Minibinder design against a Bacteroidota DUF1573 domain-containing protein

The binder covers a surface of strands and adjoining loops on a DUF1573 domain-containing protein from Bacteroidota, where basic side chains lie among small polar and hydrophobic ones. All structures and binding effects described here come from prediction, not laboratory measurement.

Target sequence: MIHTMKNRFIPVLLIAVLLSGCSTGSEENAISKGIELYFEEPVHDYGELPKDGDGTWIFRCKNLGEEAIVINRVRSTCGCTVPQWPREPLEPGSTGEIVVKYNTAQTGTFMKSLYVYSTAANTPVKLQIKGKVLPEAS

Starting binder, 90 residues: STYEEILEMLKEFKKKIREYDDDENRKIYKEALEEIRRLVKKKVKDDPIFLKIVLDEMDDVVSYDDDNMKDQLEDLLEFVEEMLEEELDD

This is the structural model for those sequences.
């Protein structure tokens, strides 16, 4: 006699695990802290960039709140360009992109901040970019 | 106003650091930042969001070990000037 007969209970456990949504653990933590405009990766390290190289990065955000979020402004501590952020309201559960273009004409190590102002409860949100622009090879 | 006083001080300080062309004077830049930090804390204690932003950025400049502190300080001062000017234009 083998004890392998009660497979009928396993589907219930699998359903409960799926409903728990292990893939949303960082979002659940953010919600518990009152974060509405959520950035999973608020700090980006470019590492080493060539002089005059591509300094583009995209910060992705998500509205974890229950109301639409309007992003009013993005300020930066650098002369870098923020050519695009969502201008329409972000509906609950929707995602958006904030495009940053760091000016790689100037060499050296950098660490710069961006502040995202919005109607979200956690306004402003601080983002960071950092890296090092290498000099031209001589 | 208090914001106008701080803005004037920052503009004077920014002129002074542009006249220095000696990256070895990191101690001078750090001391100047501490003076500005003290003045900002004293003058804008009733604006906690502004104060937090400015103090966090000053900490970043001081703590980041890099050979370009003068340029980082200039960028910080321009950032704070822009914020102050927007407060005054309301």
């Amino acid at each position: 006699m083998i004890h392998t007969m009660k497979n009928r209970f396993i589907p219930v456990l699998l359903i409960a695990v799926l409903l728990s949504g292990c893939s949303t653990g960082s979002e659940e933590n953010a919600i518990s802290k009152g974060i509405e405009l959520y950035f999973e990766e608020p700090v980006h390290d470019y590492g080493e960039l060539p002089k005059d190289g591509d300094g583009t990065w995209i910060f992705r955000c998500k509205n974890l709140g229950e109301e639409a979020i309007v992003i009013n402004r993005v300020r930066s501590t650098c002369g870098c360009t923020v050519p695009q952020w969502p201008r329409e309201p972000l509906e609950p559960g929707s995602t958006g992109e904030i495009v940053v273009k760091y000016n790689t004409a100037q060499t050296g190590t950098f660490m710069k901040s961006l502040y995202v102002y919005s109607t979200a409860a956690n306004t402003p949100v601080k983002l960071q970019i950092k890296g090092k622009v290498l000099p031209e090879a001589s | 106003s208090t914001y106008e006083e701080i803005l004037e001080m920052l503009k004077e300080f920014k002129k002074k650091i542009r006249e220095y062309d000696d990256d070895e004077n990191r101690k001078i830049y750090k001391e100047a930042l501490e003076e500005i930090r003290r003045l900002v804390k004293k003058k804008v204690k009733d604006d906690p969001i502004f104060l937090k932003i400015v103090l966090d950025e000053m900490d970043d400049v001081v703590s980041y070990d890099d050979d370009n502190m003068k340029d980082q300080l200039e960028d910080l001062l321009e950032f704070v000037e822009e914020m102050l000017e927007e407060e005054l234009d309301d």

Each variant is built on, and compared with, the incumbent, the best design so far. Replaced residues belong to the binder and their contact partners to the target.

1. Glu57 changes to Arg and Asn68 to Asp. Glu57, on helix 3, rests against target Thr77 and Tyr115, hydrogen-bonds to Ser113 and Tyr115, and forms a salt bridge with Lys126; loop residue Asn68 grazes Thr107. The variant looks like a far worse binder in prediction. The pose changes, with Arg57 meeting Tyr115, Pro124 and Tyr117, and Asp68 brushing Met111 and Lys112. Charge reversal beside Lys126 is a likely cause.

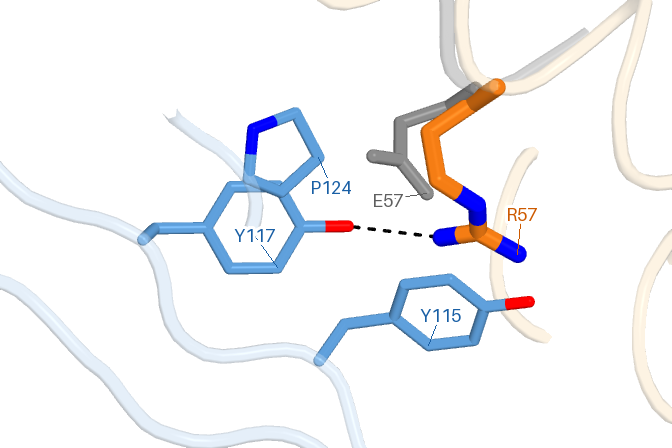
Glu57 to Arg in superimposed designs, near target Tyr115, Tyr117 and Pro124, with the old side chain gray, the new orange and target residues blue. In every panel, a dashed line is a polar contact in that particular model; the text counts only contacts that most of the models share.

2. Glu57 changes to His, Gln72 to Tyr and Met83 to Trp. Glu57 pairs with target Lys126; on helix 4, Gln72 skims Thr109 through Lys112 and Met83 leans on Arg75. Predicted binding is far weaker, with no reliable placement. Losing the carboxylate, adding bulky rings, or both could be responsible.

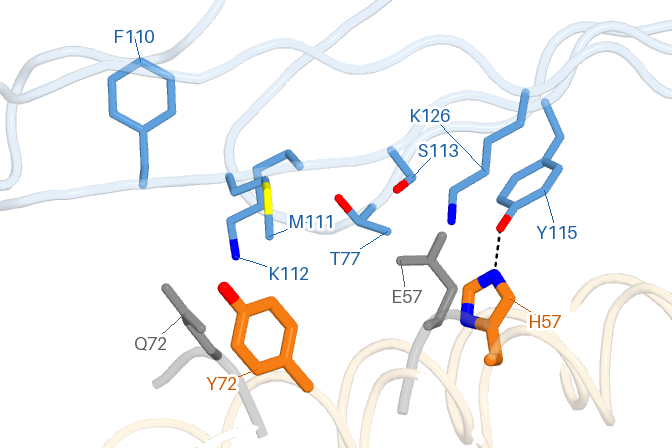
Glu57 to His and Gln72 to Tyr, with target residues including Lys112, Tyr115 and Lys126.

3. Glu57 changes to Arg and Asp71 to Leu. Glu57 engages target Ser113, Tyr115 and Lys126, while Asp71, on helix 4, hydrogen-bonds to Gln106. The binder is expected to bind much less readily, and its position is uncertain. Arg57 has now fared badly with different companions, strengthening the case against it.

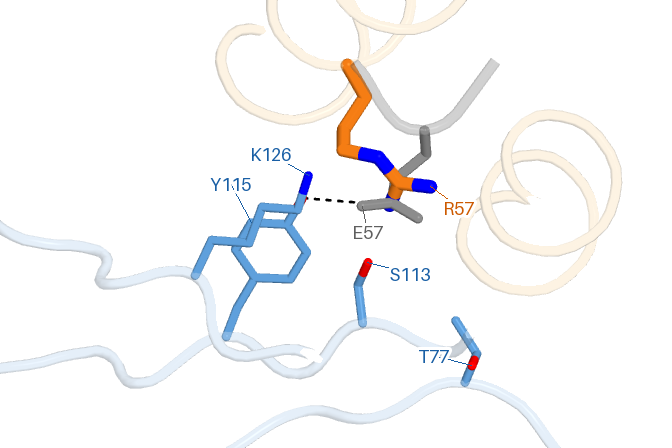
Glu57 to Arg, with target Thr77, Ser113, Tyr115 and Lys126.

4. Asp66 changes to Glu and Met83 to Leu. Loop residue Asp66 lies against target Thr109, and Met83 against Arg75. The modelled variant looks neither better nor worse. Leu83 keeps the Arg75 contact, while Glu66 finds no lasting partner, suggesting that its former contact matters little.

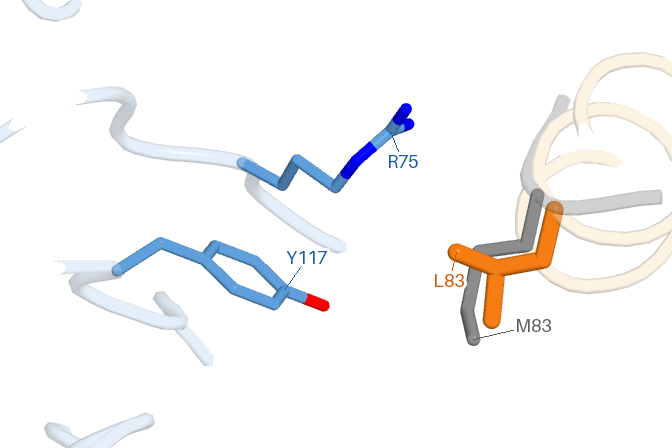
Met83 to Leu, with target Arg75 and Tyr117.

5. Asp60 changes to Trp, Asp66 to His and Phe79 to Thr. On helix 3, Asp60 touches target Met111, pairs with Lys126 and hydrogen-bonds to Gln128. Asp66 meets Thr109, and Phe79, on helix 4, covers Arg75, Ser76, Thr77 and Tyr115. Computed binding is far weaker, without a dependable pose. Threonine probably cannot fill the ring's space, though Trp60 may also crowd the interface.

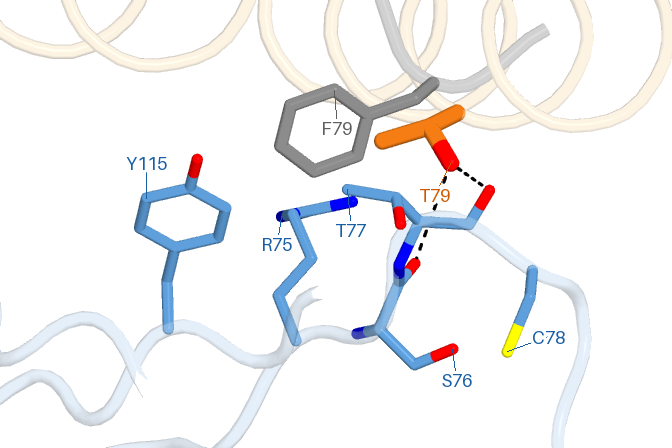
Phe79 to Thr, with target Arg75 through Cys78 and Tyr115.

6. Ile53 changes to Met, Tyr64 to Lys and Phe79 to Leu. On helix 3, Ile53 contacts target Tyr115 and Tyr64 spans Thr109 through Met111; Phe79 sits beside Tyr115 too. The binder is predicted to bind much less readily and has no convincing placement. Disturbed packing around Tyr115 may contribute, as may a lysine facing a basic surface.

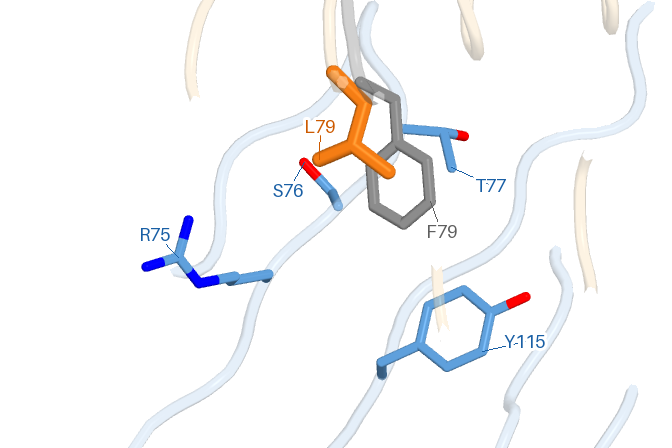
Phe79 to Leu, with target Arg75, Ser76, Thr77 and Tyr115.

7. Ile53 changes to Leu and Asp66 to Ser; the old residues touch target Tyr115 and Thr109, respectively. The variant looks like a worse binder in the model. Leu53 reaches Pro124 as well as Tyr115, and Ser66 only grazes Thr109. Binder Asp75 gains Cys78, but Phe79 loses Ser76 and Met83 loses Arg75. Leucine's different branching may alter how helix 4 settles, although Ser66 cannot be excluded.

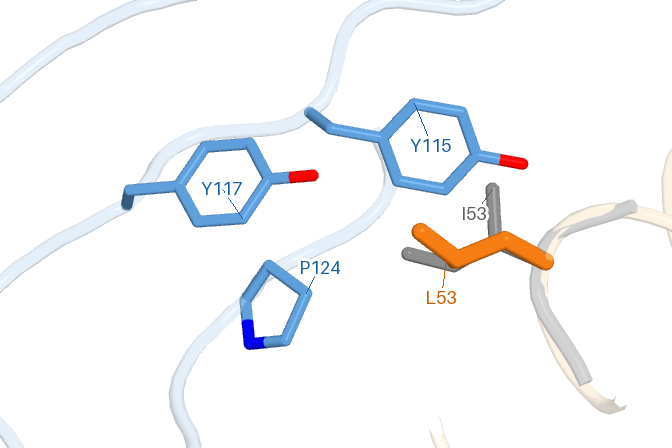
Ile53 to Leu, with target Tyr115, Tyr117 and Pro124.

8. Ile53 changes to Gln and Asp60 to Asn. Ile53 rests on target Tyr115, and Asp60 meets Met111, Lys126 and Gln128. Predicted affinity falls sharply, and no trustworthy pose emerges. A hydrophobic contact and a charge pair are altered together, so either could account for it.

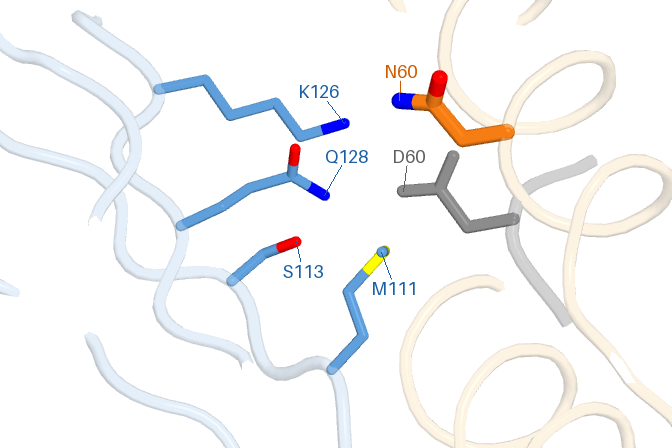
Asp60 to Asn, with target Met111, Ser113, Lys126 and Gln128.

9. Asp71 changes to Leu, Met83 to Asp and Glu86 to Trp. Along helix 4, these hydrogen-bond to target Gln106, lean on Arg75, and form salt bridges with Arg73 and Arg75, respectively. The binder is expected to bind far less readily, its placement unresolved. Stripping polar partners from both ends of the helix is a plausible explanation.

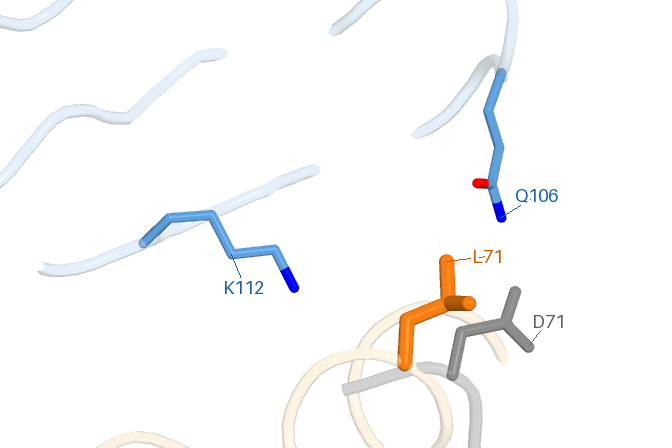
Asp71 to Leu in superimposed designs, with target Gln106 and Lys112.

10. Lys16 changes to Glu and Met83 to Leu. Lys16, on helix 1, has no lasting target contact; Met83 touches Arg75. In prediction, the variant looks level with the incumbent. Glu16 also lacks a partner, and leucine again appears an adequate hydrophobic substitute against Arg75.

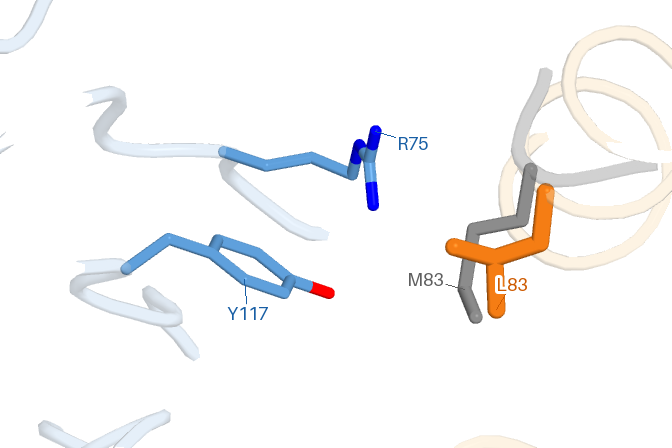
Met83 to Leu, with target Arg75 and Tyr117.

11. Ile49 changes to Leu, Glu57 to Lys and Asp75 to Asn. Ile49, on helix 3, touches target Pro124, Glu57 pairs with Lys126, and Asp75, on helix 4, pairs with Lys112. Modelled binding is far weaker, with no credible pose. Both target lysines lose an acidic partner, and Lys57 probably adds repulsion.

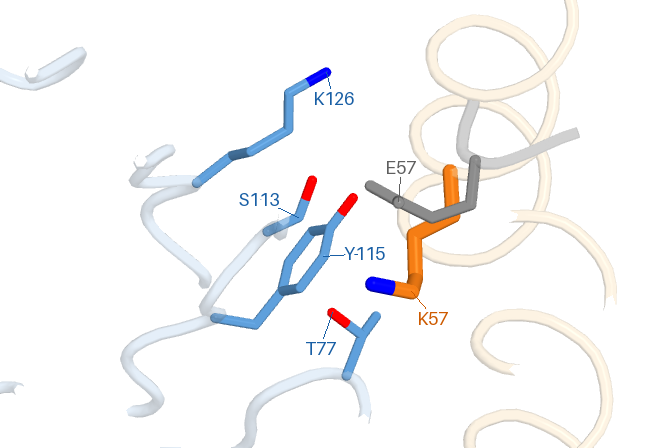
Glu57 to Lys, with target Thr77, Ser113, Tyr115 and Lys126.

12. Asp60 changes to Gln and Gln72 to Asn. Asp60 contacts target Met111, Lys126 and Gln128, while Gln72 skims Thr109 through Lys112. The binder is predicted to bind more readily and becomes the incumbent. Gln60 gives up the salt bridge, keeps Met111 and Gln128, and adds a hydrogen bond to the Met111 backbone. Asn72 hydrogen-bonds to Lys112. Binder Asn68 and Asp71 now rest against Gln106, and Glu86 against Arg75. The amides may fit this strand better, but their contributions cannot be separated.

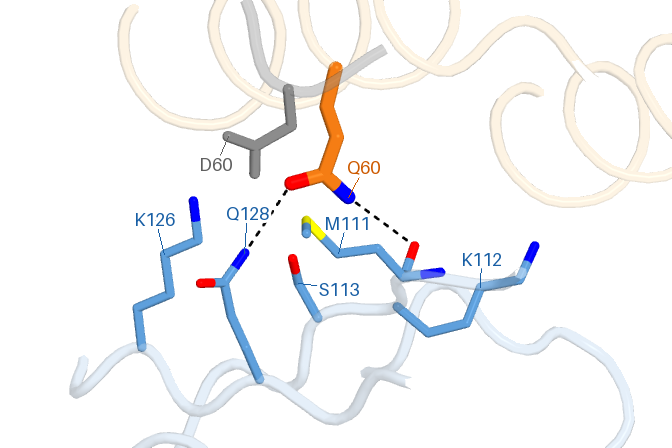
Asp60 to Gln, with target Met111 through Ser113, Lys126 and Gln128.

13. Gln60 changes to Asn and Asp66 to Glu. Gln60 hydrogen-bonds to target Gln128 and the Met111 backbone; Asp66 now only grazes Thr109. The computed variant looks neither better nor worse. Asn60 merely brushes its target neighbors and Glu66 has no lasting contact, so Gln60's hydrogen bonds seem dispensable. This shifts suspicion in variant 8 toward Gln53, although the backgrounds differ.

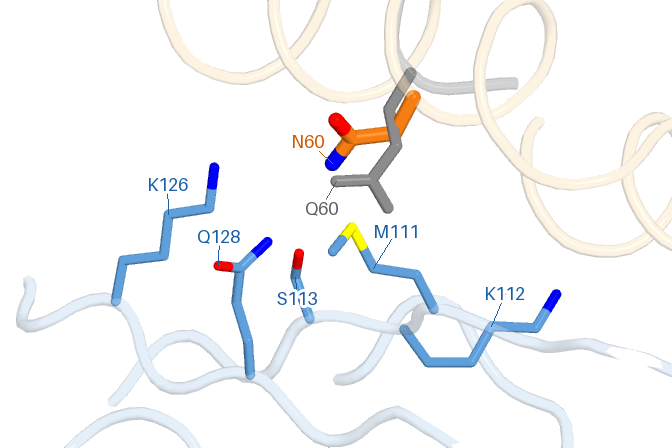
Gln60 to Asn, with target Met111 through Ser113, Lys126 and Gln128.

14. Gln60 changes to Leu, Glu82 to Asp and Glu86 to Gln. Gln60 engages target Met111 and Gln128; on helix 4, Glu82 makes a backbone hydrogen bond with Arg75, and Glu86 pairs with Arg73 and Arg75. Predicted binding is about as tight as the incumbent's. Leu60 lies against Met111, Asp82 grazes Arg75, and Gln86 rests on and hydrogen-bonds to Arg73. Neutral contacts apparently suffice at 60 and 86.

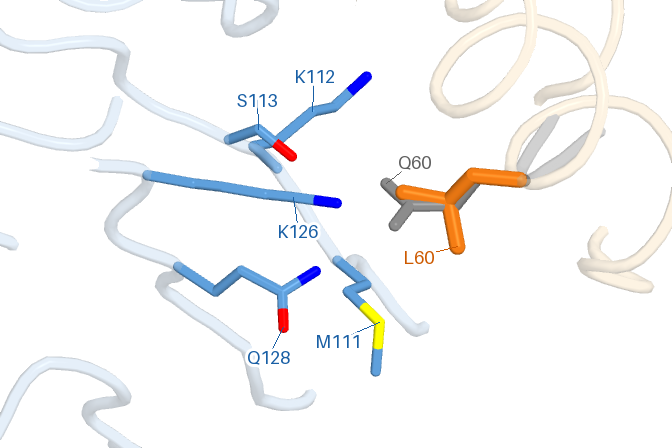
Gln60 to Leu, with target Met111 through Ser113, Lys126 and Gln128.

15. Glu57 and Asp75, the partners of target Lys126 and Lys112, both change to Tyr. The binder is expected to bind far less readily. Its pose shifts: Tyr57 touches Thr77 and hydrogen-bonds to the Ser76 backbone, while Tyr75 covers Thr77 through Gly79. Binder Asp56 picks up Tyr115 and Lys126, Gln60 trades Met111 and Gln128 for Lys112, and Tyr64 leaves Thr109. The new contacts seem a poor exchange for the original charge pairs.

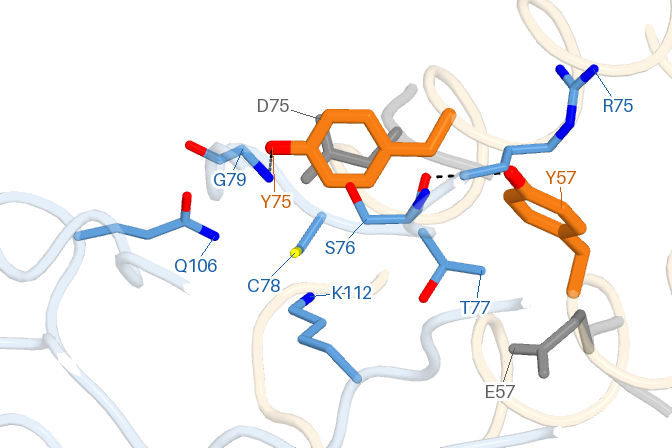
Glu57 to Tyr and Asp75 to Tyr, with target Arg75 through Gly79, Gln106 and Lys112.

16. Tyr64 changes to Gln, Asp71 to Ser and Glu86 to Asp. Tyr64 covers target Thr109 through Met111, Asp71 rests on Gln106, and Glu86 pairs with Arg73 and Arg75. The variant looks like a better binder in prediction and becomes the incumbent. Ser71 hydrogen-bonds to Gln106 and Asp86 keeps the salt bridges, while Gln64 just brushes Met111 and Met83 leaves Arg75. Smaller polar side chains may let the helices settle better, but no replacement is isolated.

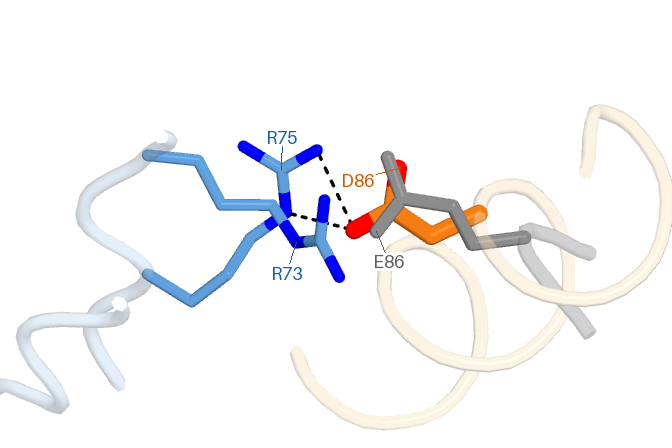
Glu86 to Asp, with target Arg73 and Arg75.

17. Val44 changes to Leu and Asp90 to Gln; both are loop residues without lasting target contacts. Predicted binding tightens, and this variant becomes the incumbent. Leu44 still has no partner and Gln90 only grazes target Arg73, so the contacts do not explain the gain.

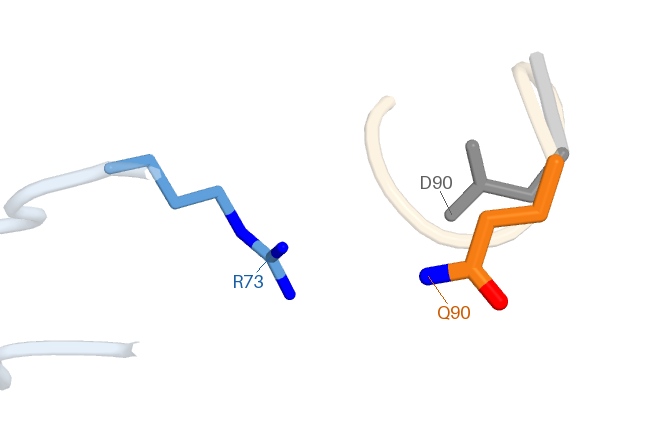
Asp90 to Gln, with target Arg73.

Variant 17 is the best design overall, with a confidently modelled interface and far better predicted binding than the start. It carries Leu44, Gln60, Gln64, Ser71, Asn72, Asp86 and Gln90.

Final binder: STYEEILEMLKEFKKKIREYDDDENRKIYKEALEEIRRLVKKKLKDDPIFLKIVLDEMDQVVSQDDDNMKSNLEDLLEFVEEMLEDELDQ

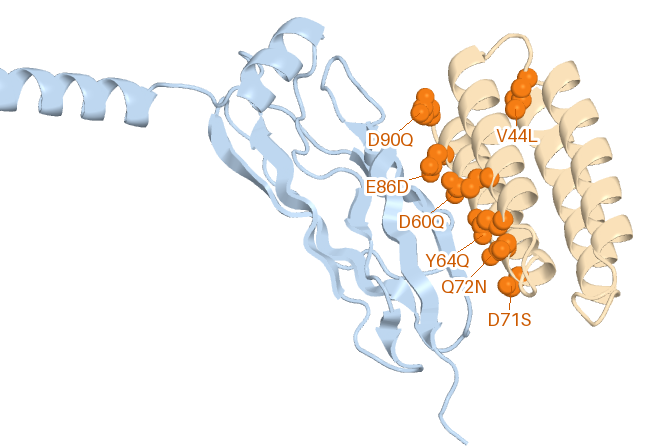
The final complex, target pale blue and binder pale orange, with side chains that differ from the start as orange spheres.

The predictions favor an interface on helices 3 and 4, with Glu57 facing target Ser113, Tyr115 and Lys126, Asp75 paired with Lys112, and Ile53 and Phe79 against Tyr115. Every variant altering these positions fares worse, though each also carries other replacements.

Around that core, the predictions favor modest polar side chains: binder Gln60 and Gln64 at the target's Met111 backbone, Asn68 and Ser71 near Gln106, Asn72 at Lys112, and Asp86 at Arg73 and Arg75. There appears to be room for Asn or Leu at 60, Glu at 66, Leu at 83 and Gln at 86. They argue against positive charge at 57, a smaller side chain at 79, leucine at 71, and new bulky aromatics along the contact face.